# Substitutions in a nanobody against a DUF2553 family protein

Target, a DUF2553 family protein from Xylanibacillus composti: MQIHIEQASMERTEDKRFVGKVYVRVEGHKQPYEIIVDSKNMKDWGYALYFQRDSGPEEEIDALDAYIDEHEDVFERIVQAAKDAYQEGKERD

Starting nanobody (VHH): QVKLEESGGGSVQAGGSLRLSCAASGHISDLSYMGWFRQVPGKEREGVARILIITGSTWYADSVRDRFTISQDNAKNTVYLQMNSLKLEDTAIYYCTLRPFYFRRSSSRDVVWGQGTQVTVSS

A model of the two together, with the target as the first chain:
């Protein structure tokens, strides 16, 4: 599965969680995705997967969900994009 | 299991305002979106507004941008849709929604829908 990271951002919430938004496109899939990642400590990460728009093919989003779950290197790449965006934001401020 | 309870619909003249409320009961992940879709009879449902609970980040359909405002009260698990400058084309059934996230092959995490509340805008 070929995953392209299109855009990433991360913010820290008032309760001090790190929350990233990562927009991805999968080659051969019909719709783009939004992946929310969160952590309290920048080490242990959870995620939520959505279509970027309102809907898309359910079999394709299920396949991406399974792929992320099974391939830690892909998940780490997604998280790193959000971390990089956070660091760039702090350096501008 | 989550239930959504909508209120605040009704009839109003064009240019007027209404405020919709949606209270969720049960456990809600804060990685969820809450928001509204609307449906004109004979047409497909369309997204109106949504808010990501954990950040308060919002999205609006172009047709309602700058007229509608979505907000939340996390202590009450409630989101609000303030609808200002209402137009005839805003007449629809408005459905509150909760979009849980996908993970771990949970196909039972379909969007939760409220029962719908009628909004009617007249001249």
């Amino acid at each position: 599965m070929q995953i392209h990271i299109e855009q990433a951002s991360m913010e820290r919430t008032e309760d001090k969680r790190f929350v990233g938004k990562v927009y991805v496109r999968v080659e051969g899939h019909k719709q783009p995705y939004e992946i929310i990642v969160d952590s309290k400590n920048m080490k242990d990460w959870g995620y939520a997967l959505y279509f970027q728009r309102d809907s898309g093919p359910e079999e394709e989003i299920d396949a991406l969900d399974a792929y992320i779950d099974e391939h830690e290197d892909v998940f780490e790449r997604i998280v790193q994009a959000a971390k990089d965006a956070y660091q760039e934001g702090k350096e501008r401020d | 299991q989550v239930k959504l309870e909508e209120s605040g619909g009704g009839s109003v003249q064009a240019g007027g305002s209404l405020r919709l409320s949606c209270a969720a009961s049960g456990h809600i992940s804060d990685l969820s979106y809450m928001g509204w879709f609307r449906q004109v009879p004979g047409k497909e449902r369309e997204g109106v507004a949504r808010i990501l609970i954990i950040t308060g980040s919002t999205w609006y359909a172009d047709s309602v941008r700058d007229r509608f405002t979505i907000s939340q009260d996390n202590a009450k698990n409630t989101v609000y849709l303030q609808m200002n400058s209402l137009k005839l084309e805003d007449t629809a059934i408005y459905y509150c929604t909760l979009r849980p996230f996908y993970f771990r092959r949970s196909s039972s995490r379909d969007v939760v829908w409220g029962q719908g509340t009628q909004v009617t805008v007249s001249s």

## The site

The binder lay across the target's strands, with CDR1 near target R17 and D38 and CDR2 over target E11 and V19. CDR3 followed target A48 to Y50 and reached an acidic helical surface around target D65.

Numbering is sequential along each chain, with no antibody scheme, and all substitutions are in the binder. Every complex was modeled and every binding outcome predicted, not measured. Each trial was built on and compared with the working design, the best up to that point.

## CDR contacts with the strands and helices

Trial 1 was S32K+F101L+R105Q. Binder S32 had grazed target Y50, F101 had rested on target A48 and Y50, and R105 had bonded to target D65 and E70. With these in place, the binder was predicted to underperform the starting design by a wide margin. No reliable pose emerged, and no one substitution could be blamed.

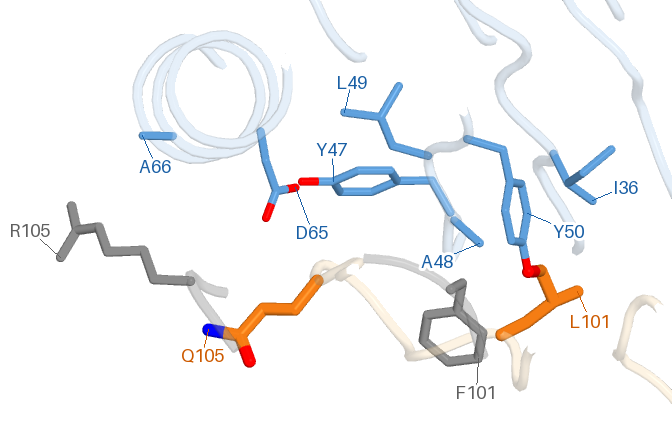
F101L and R105Q near target A48, Y50 and D65, with old side chains gray, new ones orange and target residues blue. Dashes in these pictures mark polar contacts in a single prediction; the text goes by what most predictions agree on, which may be fewer bonds.

Trial 2 was T55L in CDR2, where threonine had touched target E11 and V19. For this variant, predicted binding improved, and it became the working design. Leucine kept the same neighbors, and its larger nonpolar side chain probably covered the valine and the glutamate's carbon stem better.

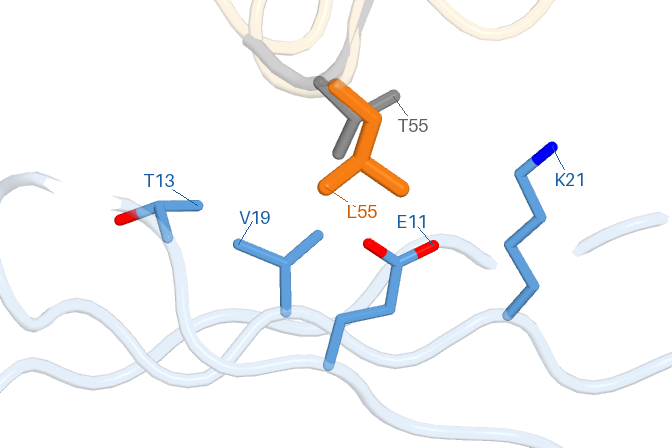
T55L beside target E11, T13, V19 and K21.

Trial 3 was R99Q in CDR3. The arginine had lain against target Y50 and hydrogen-bonded to the backbone of target F51 and R53. The change was predicted to hurt binding. Glutamine still touched Y50, but the backbone bonds passed to binder R50, and binder L31 left target A48. The shorter side chain apparently could not fill arginine's role in this loop.

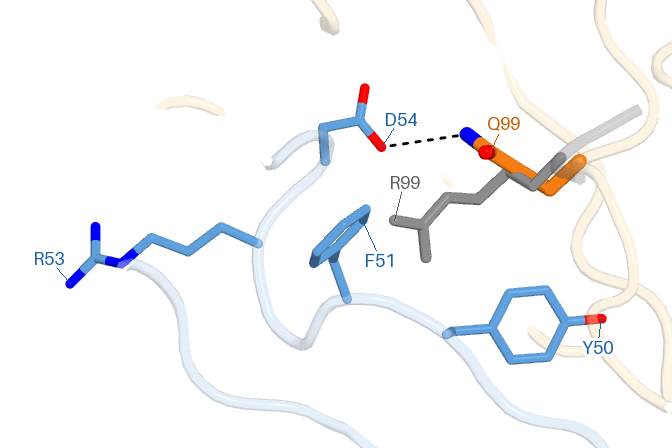
R99Q with target Y50, F51, R53 and D54.

Trial 4 was F101G, removing the ring that had covered target A48 and Y50. Predicted binding afterward was worse than that of the working design. Binder G101 and R99 made backbone hydrogen bonds to target Y50, but R99 released target F51 and R53. Here the new bonds seemed not to repay the lost contacts.

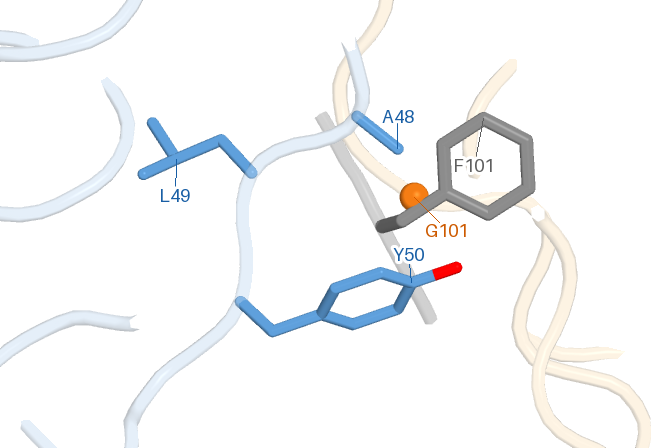
F101G next to target A48, L49 and Y50.

Trial 5 was L55E, at the leucine lying on target E11 and V19. With glutamate in place, the binder was predicted to fall far below the working design. The model found no dependable pose. A carboxylate would plausibly be repelled by target E11 and poorly solvated against V19.

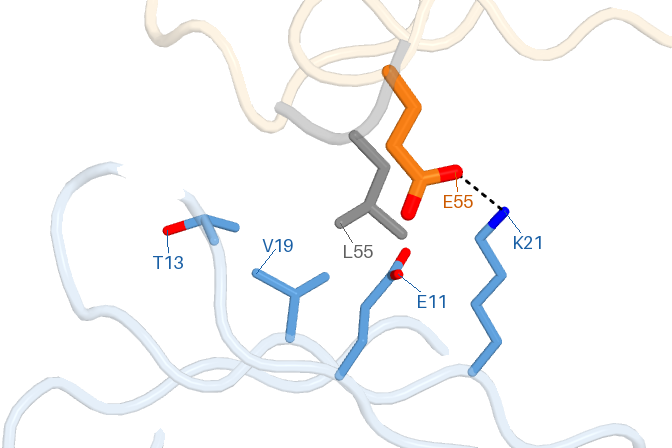
L55E among target E11, T13, V19 and K21.

## CDR3 along target L49 and Y50

Trial 6 was Y102E. The tyrosine had paired its backbone with target L49 and leaned on target L49, I61 and D65. For this variant, predicted binding deteriorated sharply. The pose shifted, and glutamate held no lasting contact. Trading a ring for a negative charge beside an acidic helix was the likely cause.

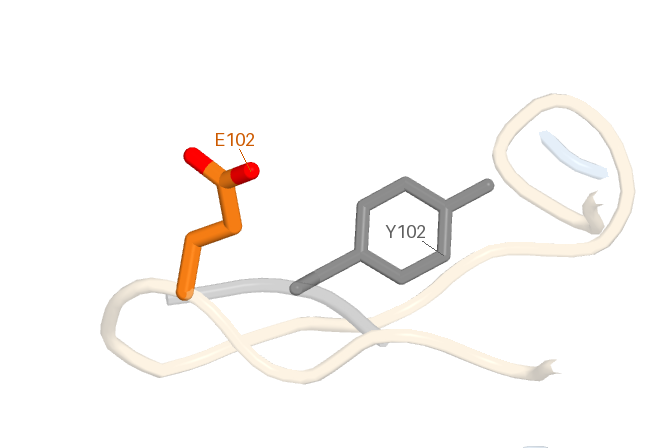
Y102E, with the old binder laid onto the new pose and no target residue near enough to draw.

Trial 7 was R99K+Y102Q+F103T. Binder R99 had engaged target Y50, F51 and R53, Y102 had met target L49, I61 and D65, and F103 had only skimmed target Y47 and D65. The combination was predicted to hurt binding. K99 stayed at target Y50 and T103 settled against target Y47, while Q102 kept only the backbone pairing. Lost ring contact may have contributed, but the effects were not separated.

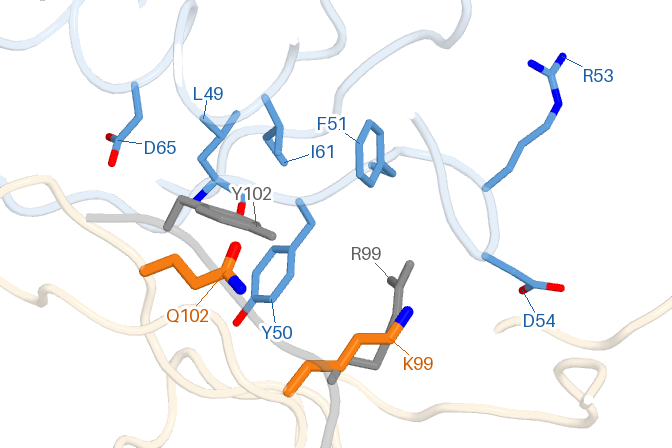
Y102Q and R99K with target L49, Y50, F51, I61 and D65.

Trial 8 was R99Q+P100N+F101G. Binder R99 had held target Y50, F51 and R53, P100 had brushed target L49 and Y50, and F101 had covered target A48 and Y50. Predicted binding afterward was far better than that of the working design, and all three were carried forward. Q99 and G101 made backbone hydrogen bonds to target Y50, N100 had little contact, and binder Y102 reached target D62.

R99Q and F101G had each been unfavorable alone, so their effects depended on context. Replacing the rigid proline may have let the loop settle along the strand, though P100N was never tried alone.

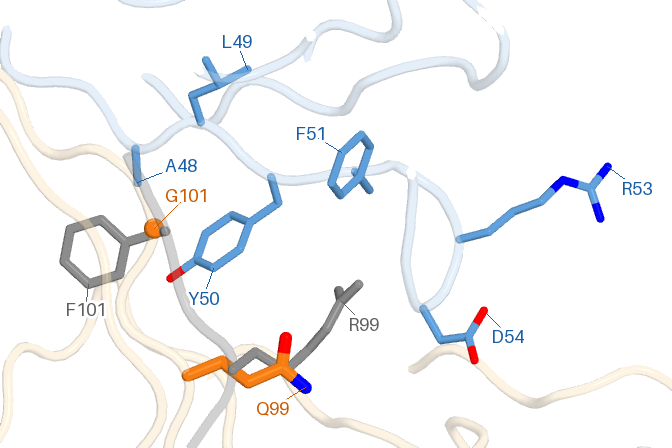
R99Q and F101G along target A48, L49, Y50, F51 and R53.

## The strand face and the acidic helices

Trial 9 was D30G+I54P+Y102W. Binder D30 had formed a salt bridge with target R17 while lying near target D15, I54 had touched target R17 and V19, and Y102 had contacted target L49, I61, D62 and D65. With these in place, the binder was predicted to underperform the working design badly. No trustworthy pose remained. All three CDRs had changed, leaving the cause unresolved.

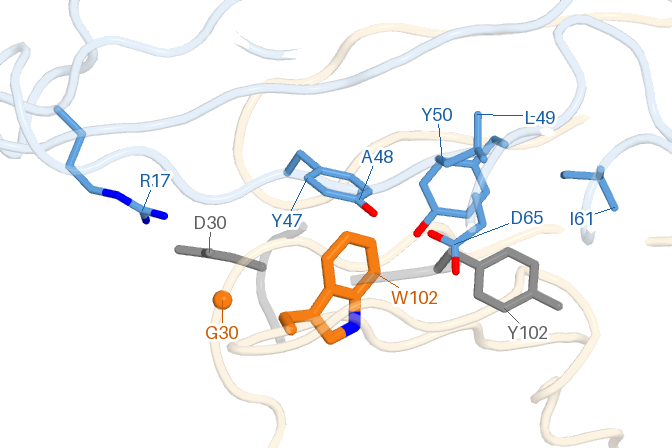
Y102W and D30G, laid onto the earlier design's pose, near target R17, L49, I61 and D65.

Trial 10 was L31F in CDR1. Leucine had sat against target D38 and A48, with a backbone hydrogen bond to target Y50. For this variant, predicted binding deteriorated severely. The model could not place the binder with confidence, suggesting that a rigid ring did not fit leucine's space.

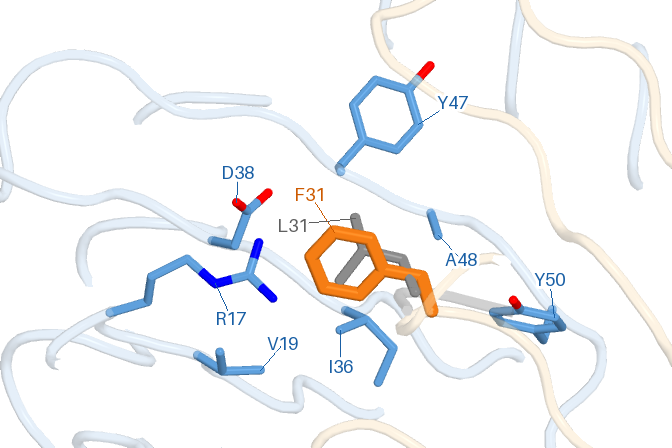
L31F near target I36, D38, A48 and Y50.

Trial 11 was R109K in CDR3, where arginine had formed a salt bridge with target E58 and lain against target I61. The change was predicted to hurt binding. Lysine preserved the salt bridge but lost I61, so arginine's broad, flat end probably offered something beyond charge.

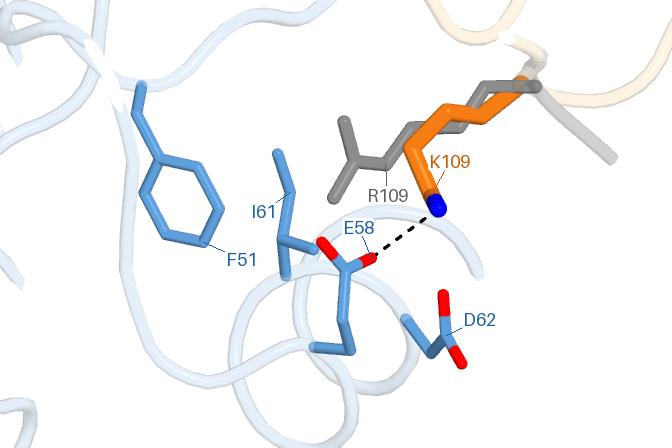
R109K beside target E58, I61 and D62.

Trial 12 was S32Q, at a serine in only marginal contact with target Y50. Predicted binding afterward was far worse than that of the working design. Glutamine was just as marginal, and binder R104 lost a hydrogen bond to the backbone of target W45. These contacts did not explain so large a drop.

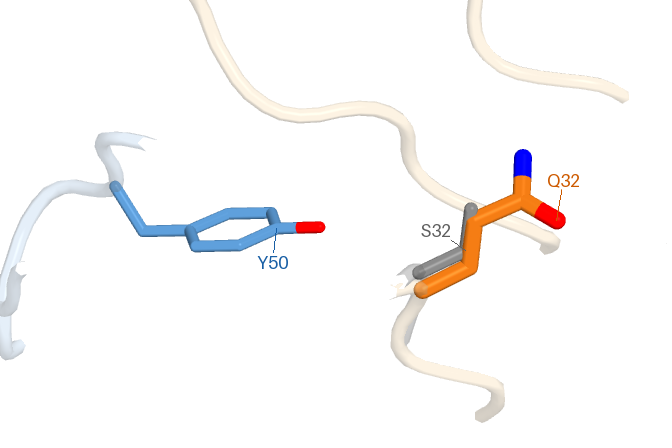
S32Q next to target Y50.

Trial 13 was L55R, at the leucine now touching target E11, V19 and K21. With arginine in place, the binder was predicted to trail the working design by far. No convincing pose was found. Both charges had now fared poorly here, suggesting that this patch, flanked by an acid and a base, was best covered by a nonpolar side chain.

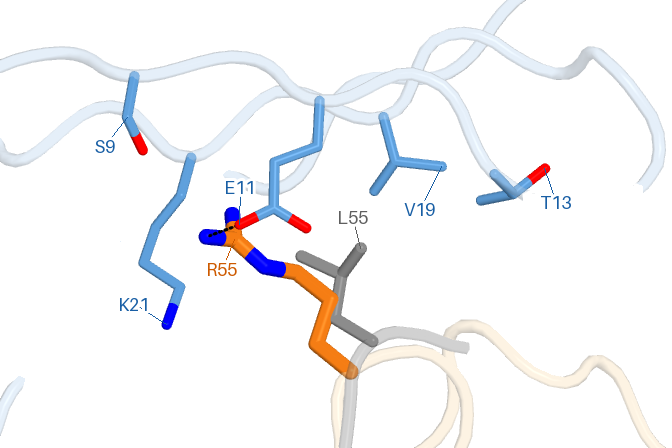
L55R among target E11, T13, V19 and K21.

Trial 14 was L31F+Y102W+R104D. Binder L31 had contacted target D38, A48 and Y50, and Y102 had spanned target L49 and the helix around D62. R104 had touched target W45 to Y47 and F75 and formed a salt bridge with target E72. For this variant, predicted binding deteriorated greatly. It had no reliable pose, as with L31F alone, so any further cost of the tryptophan or the charge reversal was hidden.

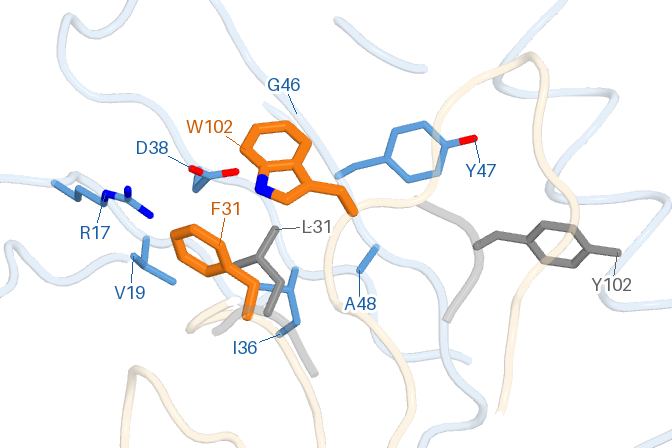
L31F and Y102W near target D38, G46, Y47 and A48.

## Around target Y47 and A48

Trial 15 was S29H+F103S+D110Y. Binder F103 had rested on target A48, while S29 and D110 had no stable contacts. The combination was predicted to help binding and became the working design. S103 paired its backbone with target Y47 and hydrogen-bonded to target D65. Backbone pairing with target L49 passed from binder Y102 to G101, and Y102 moved against target Y47. This realignment may explain the gain, although H29 and Y110, still off the target, could have acted indirectly.

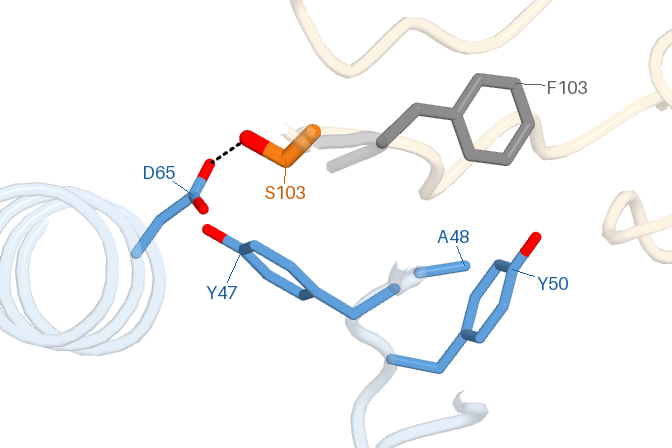
F103S with target Y47, A48, Y50 and D65.

Trial 16 was L31Y, again at the leucine against target D38 and A48. Predicted binding afterward was much worse than that of the working design. Tyrosine hydrogen-bonded to target R17 and D38 but left A48, and binder R104 lost target Y47, E72 and F75. As with phenylalanine, the ring seemed too bulky, and the new hydrogen bonds did not compensate.

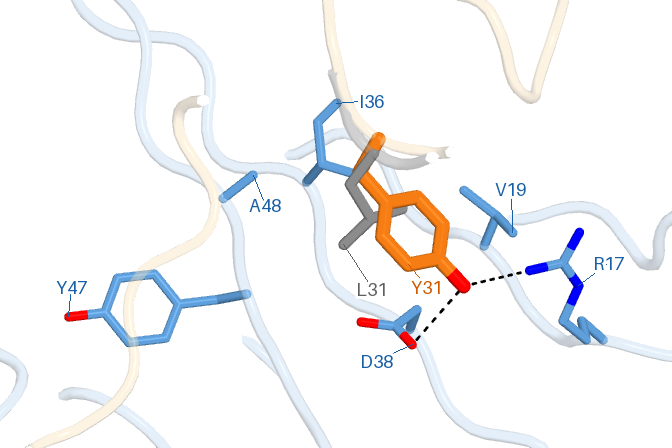
L31Y near target R17, D38, Y47 and A48.

Trial 17 was N100V+G101Y+Y102F. Binder N100 had grazed target Y50, G101 had made backbone bonds to target L49 and Y50, and Y102 had leaned on target Y47. With these in place, the binder was predicted to underperform the working design. Y101 reached target Y47, A48 and D65 but lost glycine's bonds, F102 had no lasting contact, and binder S103 lost its bonds to target Y47 and D65. The loop probably lay less well along the strand, with no single substitution isolated.

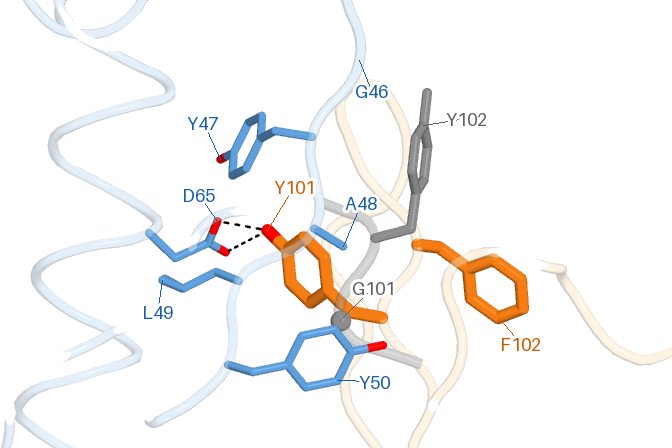
G101Y and Y102F along target Y47, A48, L49, Y50 and D65.

Trial 18 was G101H, at the same glycine bonded to target L49 and Y50. For this variant, predicted binding deteriorated. Histidine made only glancing contacts, the backbone bonds disappeared, and binder R109 lost a salt bridge with target D65. In this remodeled loop, a bulky side chain apparently kept the backbone from approaching the strand.

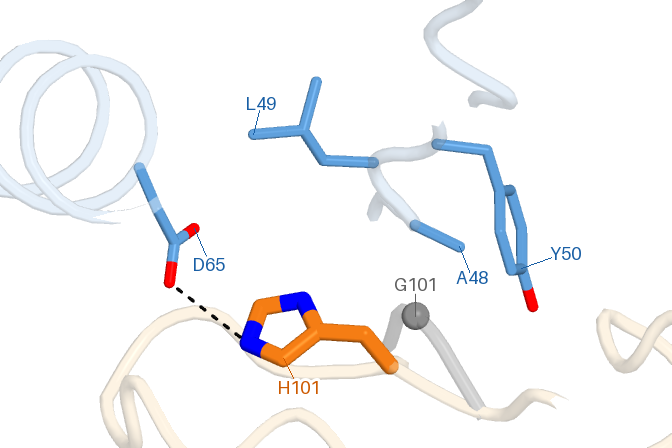
G101H beside target A48, L49, Y50 and D65.

## What the target favors

The best design overall came from trial 15 and carried S29H+T55L+R99Q+P100N+F101G+F103S+D110Y. Its modeled interface was confident, and its predicted binding was far better than at the start.

Final sequence: QVKLEESGGGSVQAGGSLRLSCAASGHIHDLSYMGWFRQVPGKEREGVARILIILGSTWYADSVRDRFTISQDNAKNTVYLQMNSLKLEDTAIYYCTLQNGYSRRSSSRYVVWGQGTQVTVSS

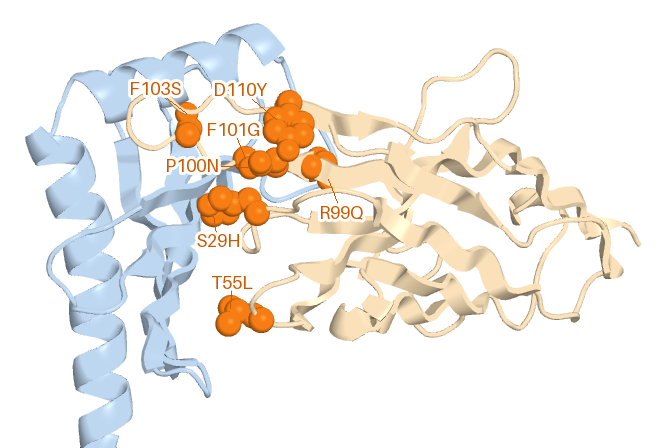
The final complex, with the target pale blue, the binder pale orange and side chains that differ from the start as orange spheres.

The predictions favored a CDR3 whose backbone hydrogen-bonded along target Y47 to Y50, through binder Q99, G101 and S103. Glycine at 101 suited this arrangement only once its neighbors had changed too. Tyrosine was preferred at binder 102, ending against target Y47, although only glutamate was tried there alone. Arginines met the acidic helices, binder R104 at target E72 and R109 at target D62 and D65, and lysine was a poorer option at 109.

On the strand face, the predictions favored leucine at binder 31, against target D38 and A48, and at binder 55, over target E11 and V19. They disfavored aromatic rings at binder 31, glutamine in place of the small S32, either charge at 55, an acid at 102, and bulk at 101 once the loop had paired with the strand.